The starting design was an 84-residue helical minibinder, modelled against a betaproteobacterial 2-amino-4-hydroxy-6-hydroxymethyldihydropteridine pyrophosphokinase. All structures and binding effects described here were computed, and none was measured.

Target sequence: MPAHLNTAWIGLGANLPSEAGHPADTLRAALQQLGTLPGITLQAASGLYDSAPVDSSGPWYCNQVVRAGTSLDAPALLAALQGIEQAFGRQRPYRNAPRTLDLDVLLFNDEVRTDTQLTLPHPRLHERLFVLMPLAEIDAALPVPGLGTVAALLERLQATAHGQDCRRMAG

Starting design: SNNFSPDLQRLLRRLLRFFERNDRFLADLTRDVIEDPETTIEDLRGFFRALAAIIDAMASREPRYRRVLRDYLEFQREFRRIVQ

Modelled complex:
Amino acid sequence: MPAHLNTAWIGLGANLPSEAGHPADTLRAALQQLGTLPGITLQAASGLYDSAPVDSSGPWYCNQVVRAGTSLDAPALLAALQGIEQAFGRQRPYRNAPRTLDLDVLLFNDEVRTDTQLTLPHPRLHERLFVLMPLAEIDAALPVPGLGTVAALLERLQATAHGQDCRRMAG
Amino acid sequence: SNNFSPDLQRLLRRLLRFFERNDRFLADLTRDVIEDPETTIEDLRGFFRALAAIIDAMASREPRYRRVLRDYLEFQREFRRIVQ
Repeated sequence: MPAHLNTAWIGLGANLPSEAGHPADTLRAALQQLGTLPGITLQAASGLYDSAPVDSSGPWYCNQVVRAGTSLDAPALLAALQGIEQAFGRQRPYRNAPRTLDLDVLLFNDEVRTDTQLTLPHPRLHERLFVLMPLAEIDAALPVPGLGTVAALLERLQATAHGQDCRRMAG
Repeated sequence: SNNFSPDLQRLLRRLLRFFERNDRFLADLTRDVIEDPETTIEDLRGFFRALAAIIDAMASREPRYRRVLRDYLEFQREFRRIVQ
């Protein structure tokens, strides 16, 4: 039997400089660490996307979505991702400095979870161009439990997302 | 709550007012640091360095932040004079 029977979709985001450099460099370093975790195999990665902050000010985000095969269950995957986030925050420049990396579990198999520590599908997945655009790049036909396909969700959001600016970065 | 000199306290209040007029994100970030009673001088050194990097990144996307960066660097120079 294959060692990895689960499929997960993971969102990556960064908007602040880090020891790795610019936000894009932070995401590249995070993706390398994710690929070294036991029980995780990267299957697909979107390009990088630039997105403006939703509330009109602040640094732009760099975003990406990856699909991974994993032997971990969803809570164990979340814990592993939190470990990577903490590694990027190990040397804070000052007390309570904001995080330089965000990792989210967007989808895990076809699971629906309602607990506050891990809600699946991610509760705002369908509201965010910086999630749906990269997710559609790699899995446009993917059904999202209770919500429809990624392609349909993206089309609906694009018709109504007047305050969101998100674009694929040149490679 | 902390033992910052009067010159440092005035600088930090001027910095907060500067960002309040220019950018909500930078103002919120600054307020969280200067209103925390546990903030130390060493925390402020790290914060002023981090702000320079953040505003520079914002300026790479939006030219209006070039002026914000230029004006901010005067605060950073004044900070270094006060705390050395």

The binder set its second and third helices, and the loop joining them, against a surface made mostly of target loops. Binder F25 and M58 lay on target G58 and P59, with the F25 backbone hydrogen-bonded to target S57. Binder A53 and I54 met target P17 and L16, respectively, while binder R61 rested on target W60 and formed a salt bridge with target D50.

Binder V33, F47 and A50 gathered around target Y94, with A50 also touching target P93 and binder L29 covering target P98. The binder's acidic D36, E38 and D43 surrounded target R95.

## Candidate 1: L29F, D36M, F47Q

On a first look, L29F, D36M and F47Q seemed to hurt predicted binding. In helix 2, F29 still covered target P98, and in helix 3, Q47 added a hydrogen bond to target Y94. Loop residue M36 merely leaned on target N96, whereas aspartate had hydrogen-bonded to it and paired with target R95. Losing that charge may have mattered, though no substitution was isolated.

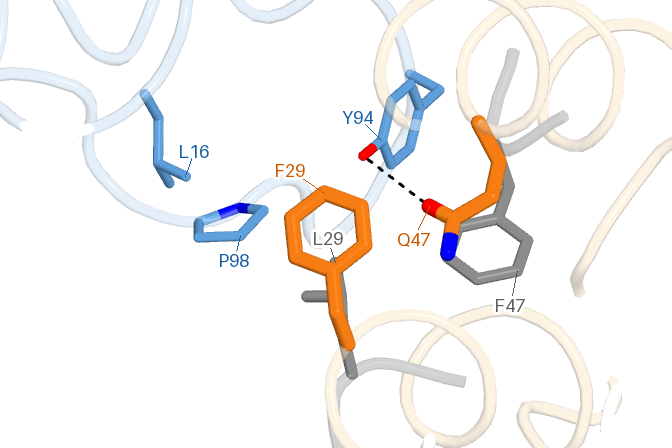
L29F and F47Q near target L16, Y94 and P98, with old side chains in gray, new ones in orange and target residues in blue. In every panel, a dashed line is a polar contact in that particular model; some don't hold up in repeat predictions, and the text doesn't count them.

## Candidate 2: D23E, V33F, D43Y

With D23E, V33F and D43Y set against the working design, predicted binding heavily favored the working design. The variant could not be placed reliably, so its contacts are unknown. Binder D23 had grazed target S57 and G58, V33 had touched target Y94, and D43 had hydrogen-bonded to the backbone of target R95. Two new aromatic rings may have crowded this loop.

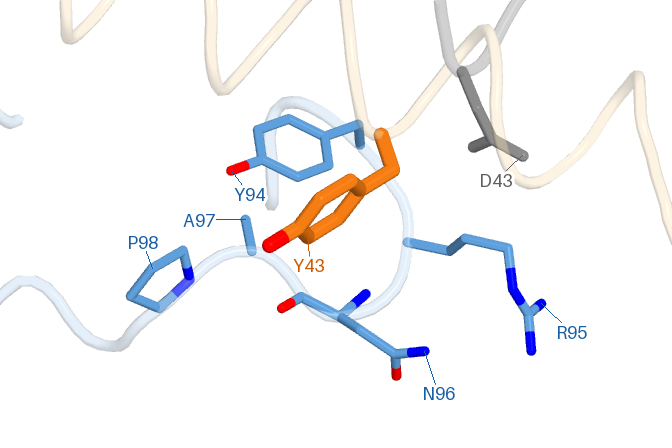
D43Y, with the variant laid onto the earlier design's pose, near target Y94, R95, N96 and P98.

## Candidate 3: F25W, E38S, F47I

Following F25W, E38S and F47I, the binder was predicted to bind more weakly. In helix 2, W25 reached target L16 but lost the backbone hydrogen bond to target S57. Binder S38 still touched target R95 but could not form a salt bridge, and I47 stayed on target Y94. The lost polar interactions plausibly outweighed the extra packing.

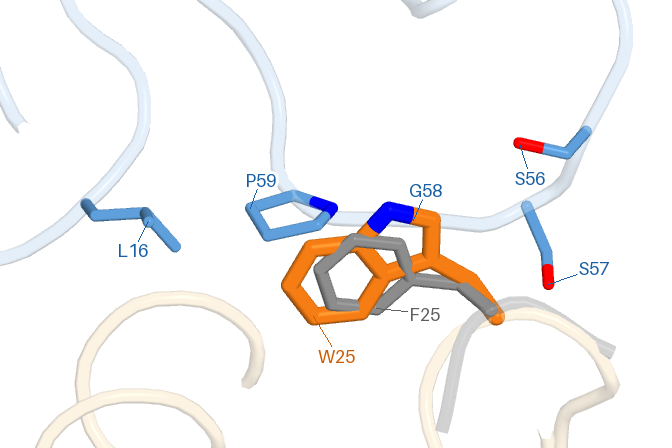
F25W beside target L16, S57, G58 and P59.

## Candidate 4: A53M

A53M appeared to weaken binding in the prediction. The helix 3 alanine had touched only target P17, and methionine extended to target G21 and H22 as well. The contacts do not explain the decline, a reminder that touching more of the target need not help.

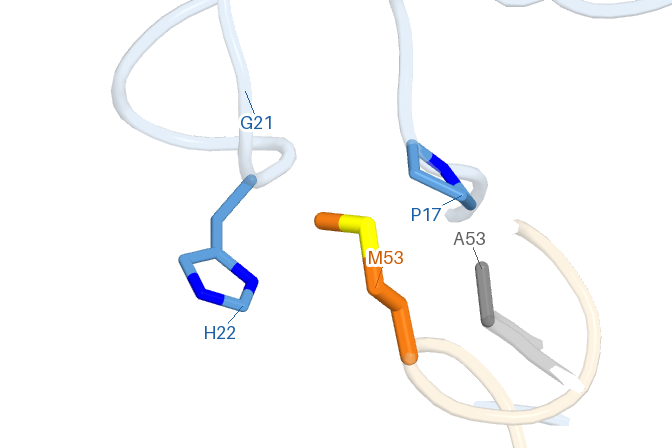
A53M beside target P17, G21 and H22.

## Candidate 5: A50Y

Between A50Y and the working design, the predicted advantage went to the variant. The helix 3 tyrosine kept alanine's contacts with target P93 and Y94, packed against target P17 and hydrogen-bonded to its backbone. Binder R24 also gained a backbone hydrogen bond to target S57. Aromatic rings sit well against proline, and this one probably helped by spanning two target loops. A50Y was carried forward.

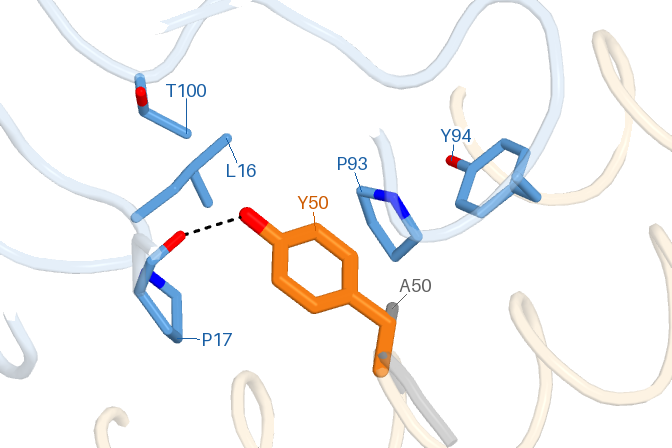
A50Y among target L16, P17, P93 and Y94.

## Candidate 6: L29N

After L29N, modelled binding was weaker. The helix 2 leucine had rested on target P98, while asparagine only brushed it and target Y94. A shorter, polar side chain probably made a poor cover for the nonpolar proline ring.

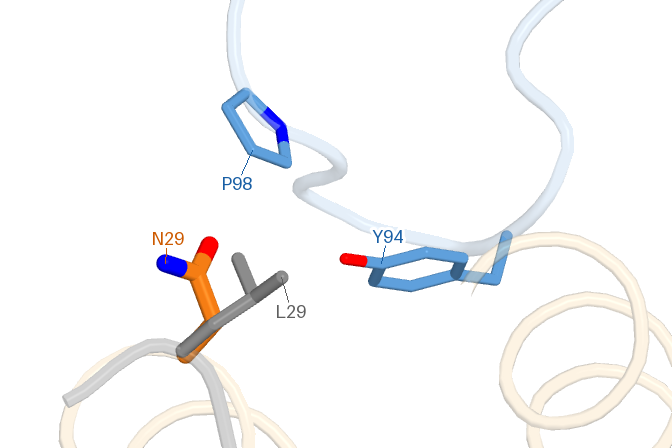
L29N near target Y94 and P98.

## Candidate 7: R24S, Y50M

R24S with Y50M looked detrimental to predicted binding. At helix 2 position 24, serine lost the hydrogen bonds to target D55 and S57. Binder M50 touched target L16 and Y94 but gave up target P17 and P93, including the hydrogen bond to P17. Nearby packing also shifted, and either substitution could have caused the decline.

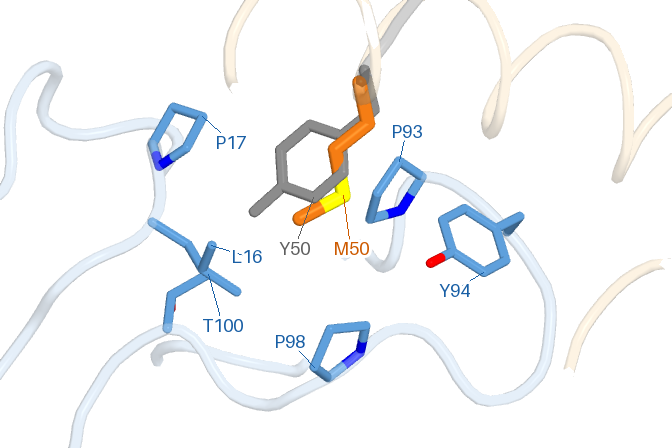
Y50M near target L16, P17, P93 and Y94.

## Candidate 8: T39D, F47R, Y50F

T39D, F47R and Y50F fell far behind the working design in computed binding. Loop residue D39 gained a salt bridge with target R95, which threonine had hardly touched, and R47 remained on target Y94. Binder F50 packed broadly but lacked the hydroxyl to bond with target P17. Hydrogen bonds from binder R24 to target S57 and binder D43 to target R95 also vanished. Those losses, or a new positive charge near R95, may have been responsible.

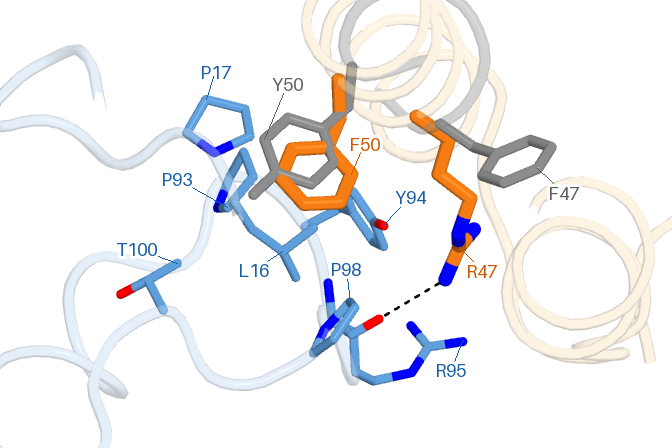
Y50F and F47R near target P17, P93, Y94 and R95.

## Candidate 9: F25I, G46L, M58H

Following F25I, G46L and M58H, the binder was expected to bind much more weakly. No dependable bound arrangement emerged. Binder F25 and M58 had jointly covered target G58 and P59, and G46 in helix 3 had lain close to target P93 and Y94. Disturbing that cover or adding bulk at the glycine could each have spoiled the fit.

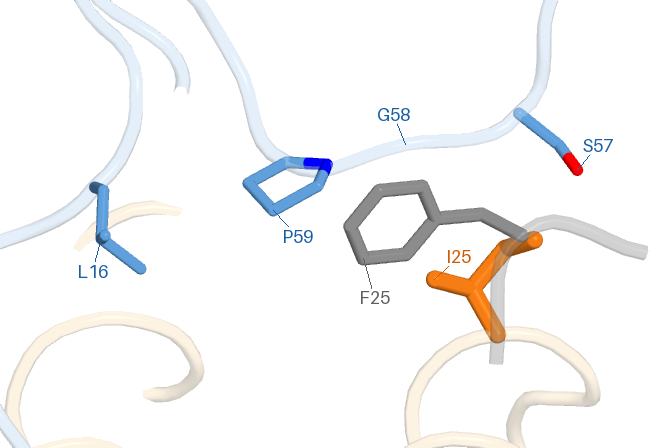
F25I near target L16, S57, G58 and P59.

## Candidate 10: D23N, R24Y

D23N with R24Y seemed neutral for predicted binding, and the working design was kept. Like the aspartate before it, loop residue N23 hydrogen-bonded to target S57, here through the target's backbone. Binder Y24 lost arginine's bonds to target D55 and S57. Those bonds may have been dispensable, unless N23 compensated.

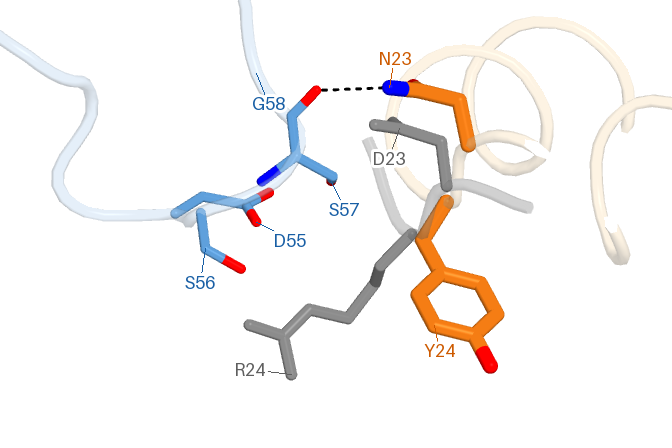
D23N and R24Y beside target D55, S56, S57 and G58.

## Candidate 11: A53R, Q76L

Against the working design, A53R with Q76L had the advantage in predicted binding. Binder A53 had by now been only skimming target P17. Arginine packed against it and hydrogen-bonded to the backbone of target S18, although binder Y50 lost contact with target Y94. Position 76 in helix 4 made no lasting target contact either way.

Since methionine at position 53 had fared worse, arginine's polar tip may have mattered more than its length, but a contribution from Q76L cannot be excluded. Both substitutions were carried forward.

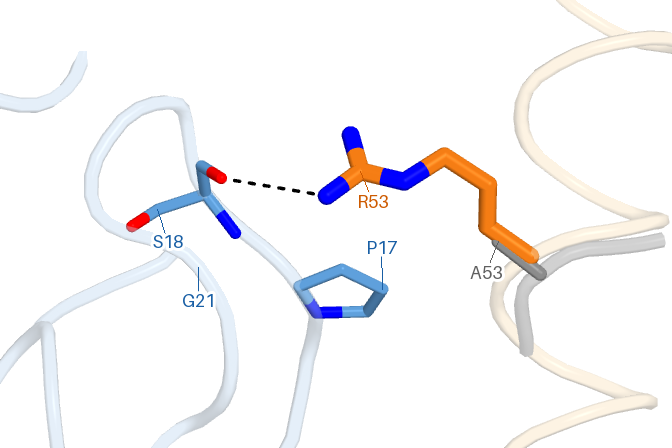
A53R beside target P17, S18 and G21.

## Candidate 12: Y50A, R53A, R66E

With Y50A, R53A and R66E in place, modelled binding was far weaker. The restored alanines still touched target P93, Y94 and P17, but the hydrogen bonds to the backbone of target P17 and S18 were gone. Helix 4 position 66 stayed clear of the target. This fit the idea that binder Y50 and R53 anchored that loop, though the charge reversal was not tested separately.

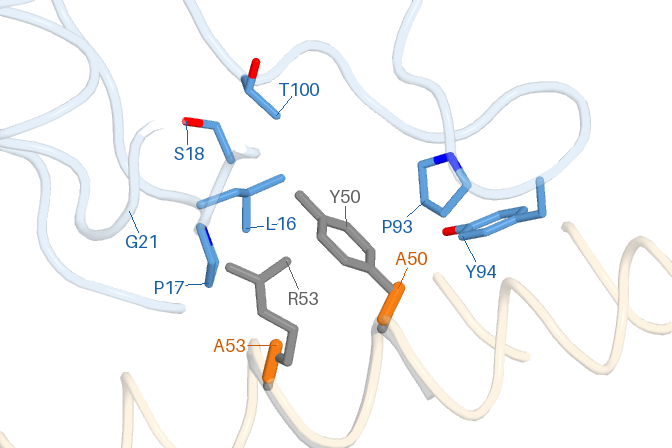
Y50A and R53A near target P17, S18, P93 and Y94.

## Candidate 13: E62M

E62M appeared to leave predicted binding about the same. The loop glutamate had only grazed target G58 and W60, and methionine settled against W60. This added contact brought no evident benefit and was not kept.

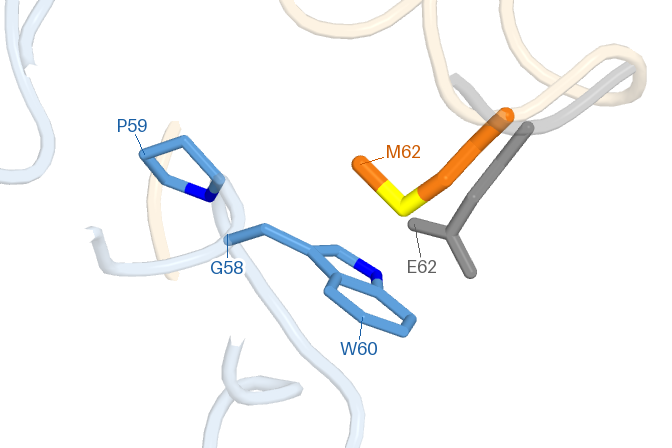
E62M near target G58, P59 and W60.

## Candidate 14: A57M, S60E, E74R

When A57M, S60E and E74R were compared with the working design, predicted binding favored the variant. None of these binder positions had made steady target contact. In helix 3, M57 now packed against target P17, H22 and P23, while E60 touched and hydrogen-bonded to H22. R74 in helix 4 remained uninvolved.

Flexible methionine suits a patch of rings, and glutamate can accept a hydrogen bond from histidine. The wider interface probably explains the gain, though the individual shares are unknown. All three were carried forward.

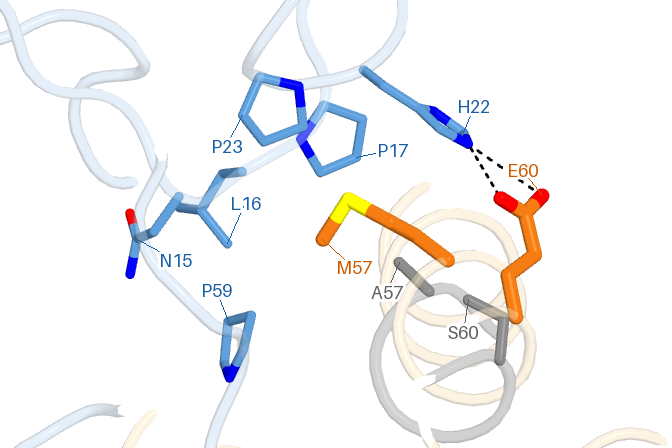
A57M and S60E near target P17, H22 and P23.

## Candidate 15: Y50H

Following Y50H, the binder was predicted to hold the target more weakly. Histidine kept the hydrogen bond to the backbone of target P17 and the contact with target P93, but no longer packed on P17. This suggests that the hydrogen bond alone was insufficient and that tyrosine's larger ring mattered too.

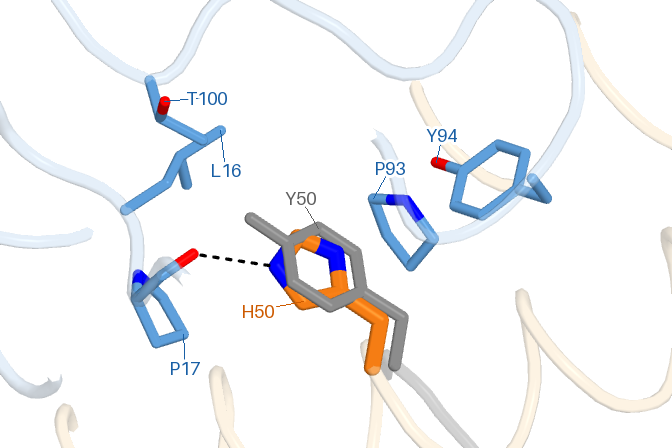
Y50H among target L16, P17, P93 and Y94.

## Candidate 16: F25L, F47Q, M58Q

F25L, F47Q and M58Q together seemed to reduce predicted binding. Binder L25 and Q58 both kept target P59 but lost target G58, and L25 also lost target L16. Binder Q47 stayed on target Y94. New polar interactions from binder E38 and D43 to target R95 did not make up the difference, perhaps because the nonpolar cover around P59 had thinned.

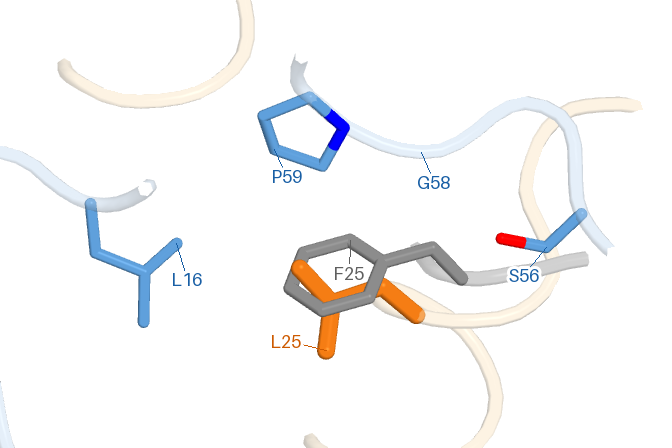
F25L near target L16, G58 and P59.

## Candidate 17: V33K

V33K and the working design were roughly tied in computed binding. The helix 2 lysine preserved valine's contact with target Y94 and added a hydrogen bond to the backbone of target R95. Binder R64 also bonded to the backbone of target S56. The cost of placing lysine near a positive arginine may have offset these gains. Valine was retained.

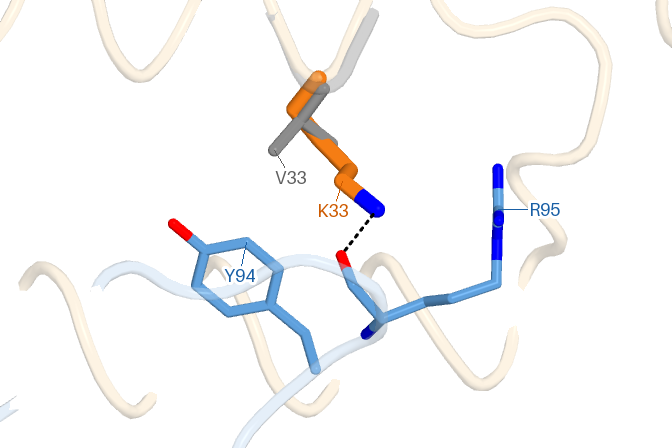
V33K beside target Y94 and R95.

## The final design and what the target favors

Candidate 14 was the best overall, carrying A50Y, A53R, A57M, S60E, E74R and Q76L. It was predicted to bind far better than the starting design, with a confidently modelled interface.

Final design: SNNFSPDLQRLLRRLLRFFERNDRFLADLTRDVIEDPETTIEDLRGFFRYLARIIDMMAEREPRYRRVLRDYLRFLREFRRIVQ

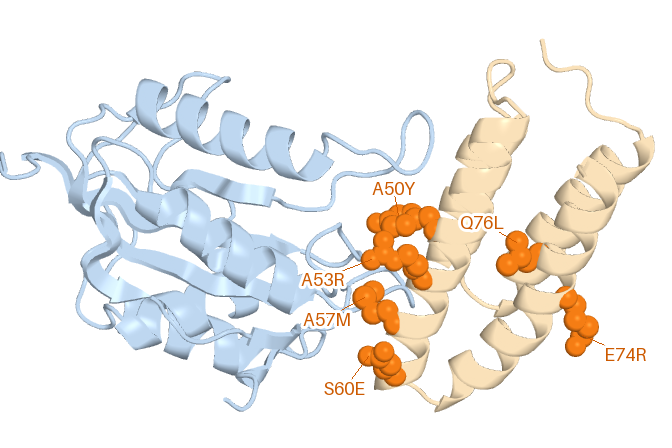
The whole final complex, with the target in pale blue, the binder in pale orange and side chains that differ from the start as orange spheres.

The predictions favor a binder whose third helix follows the target loop from L16 to P23. The clearest preference is tyrosine at binder position 50, combining ring packing with a hydrogen bond to the backbone of target P17. Arginine at 53, methionine at 57 and glutamate at 60 extend that hold toward target S18, H22 and P23, although their support comes from combined substitutions.

Elsewhere, the predictions favor keeping the original chemistry: nonpolar F25 and M58 over target G58 and P59, leucine at 29 on target P98, F47 against target Y94, and acidic residues at 36, 38 and 43 around target R95. Of these, only position 29 was changed alone. Binder I54 on target L16 and P17, and binder R61 paired with target D50, remained in the interface but were never varied. Binder positions 23, 24, 33 and 62 tolerated some change.

The predictions argue against histidine at 50, methionine at 53 and asparagine at 29. More tentatively, they discourage removing acids near target R95, crowding its loop with bulky residues, or thinning the cover over target G58 and P59.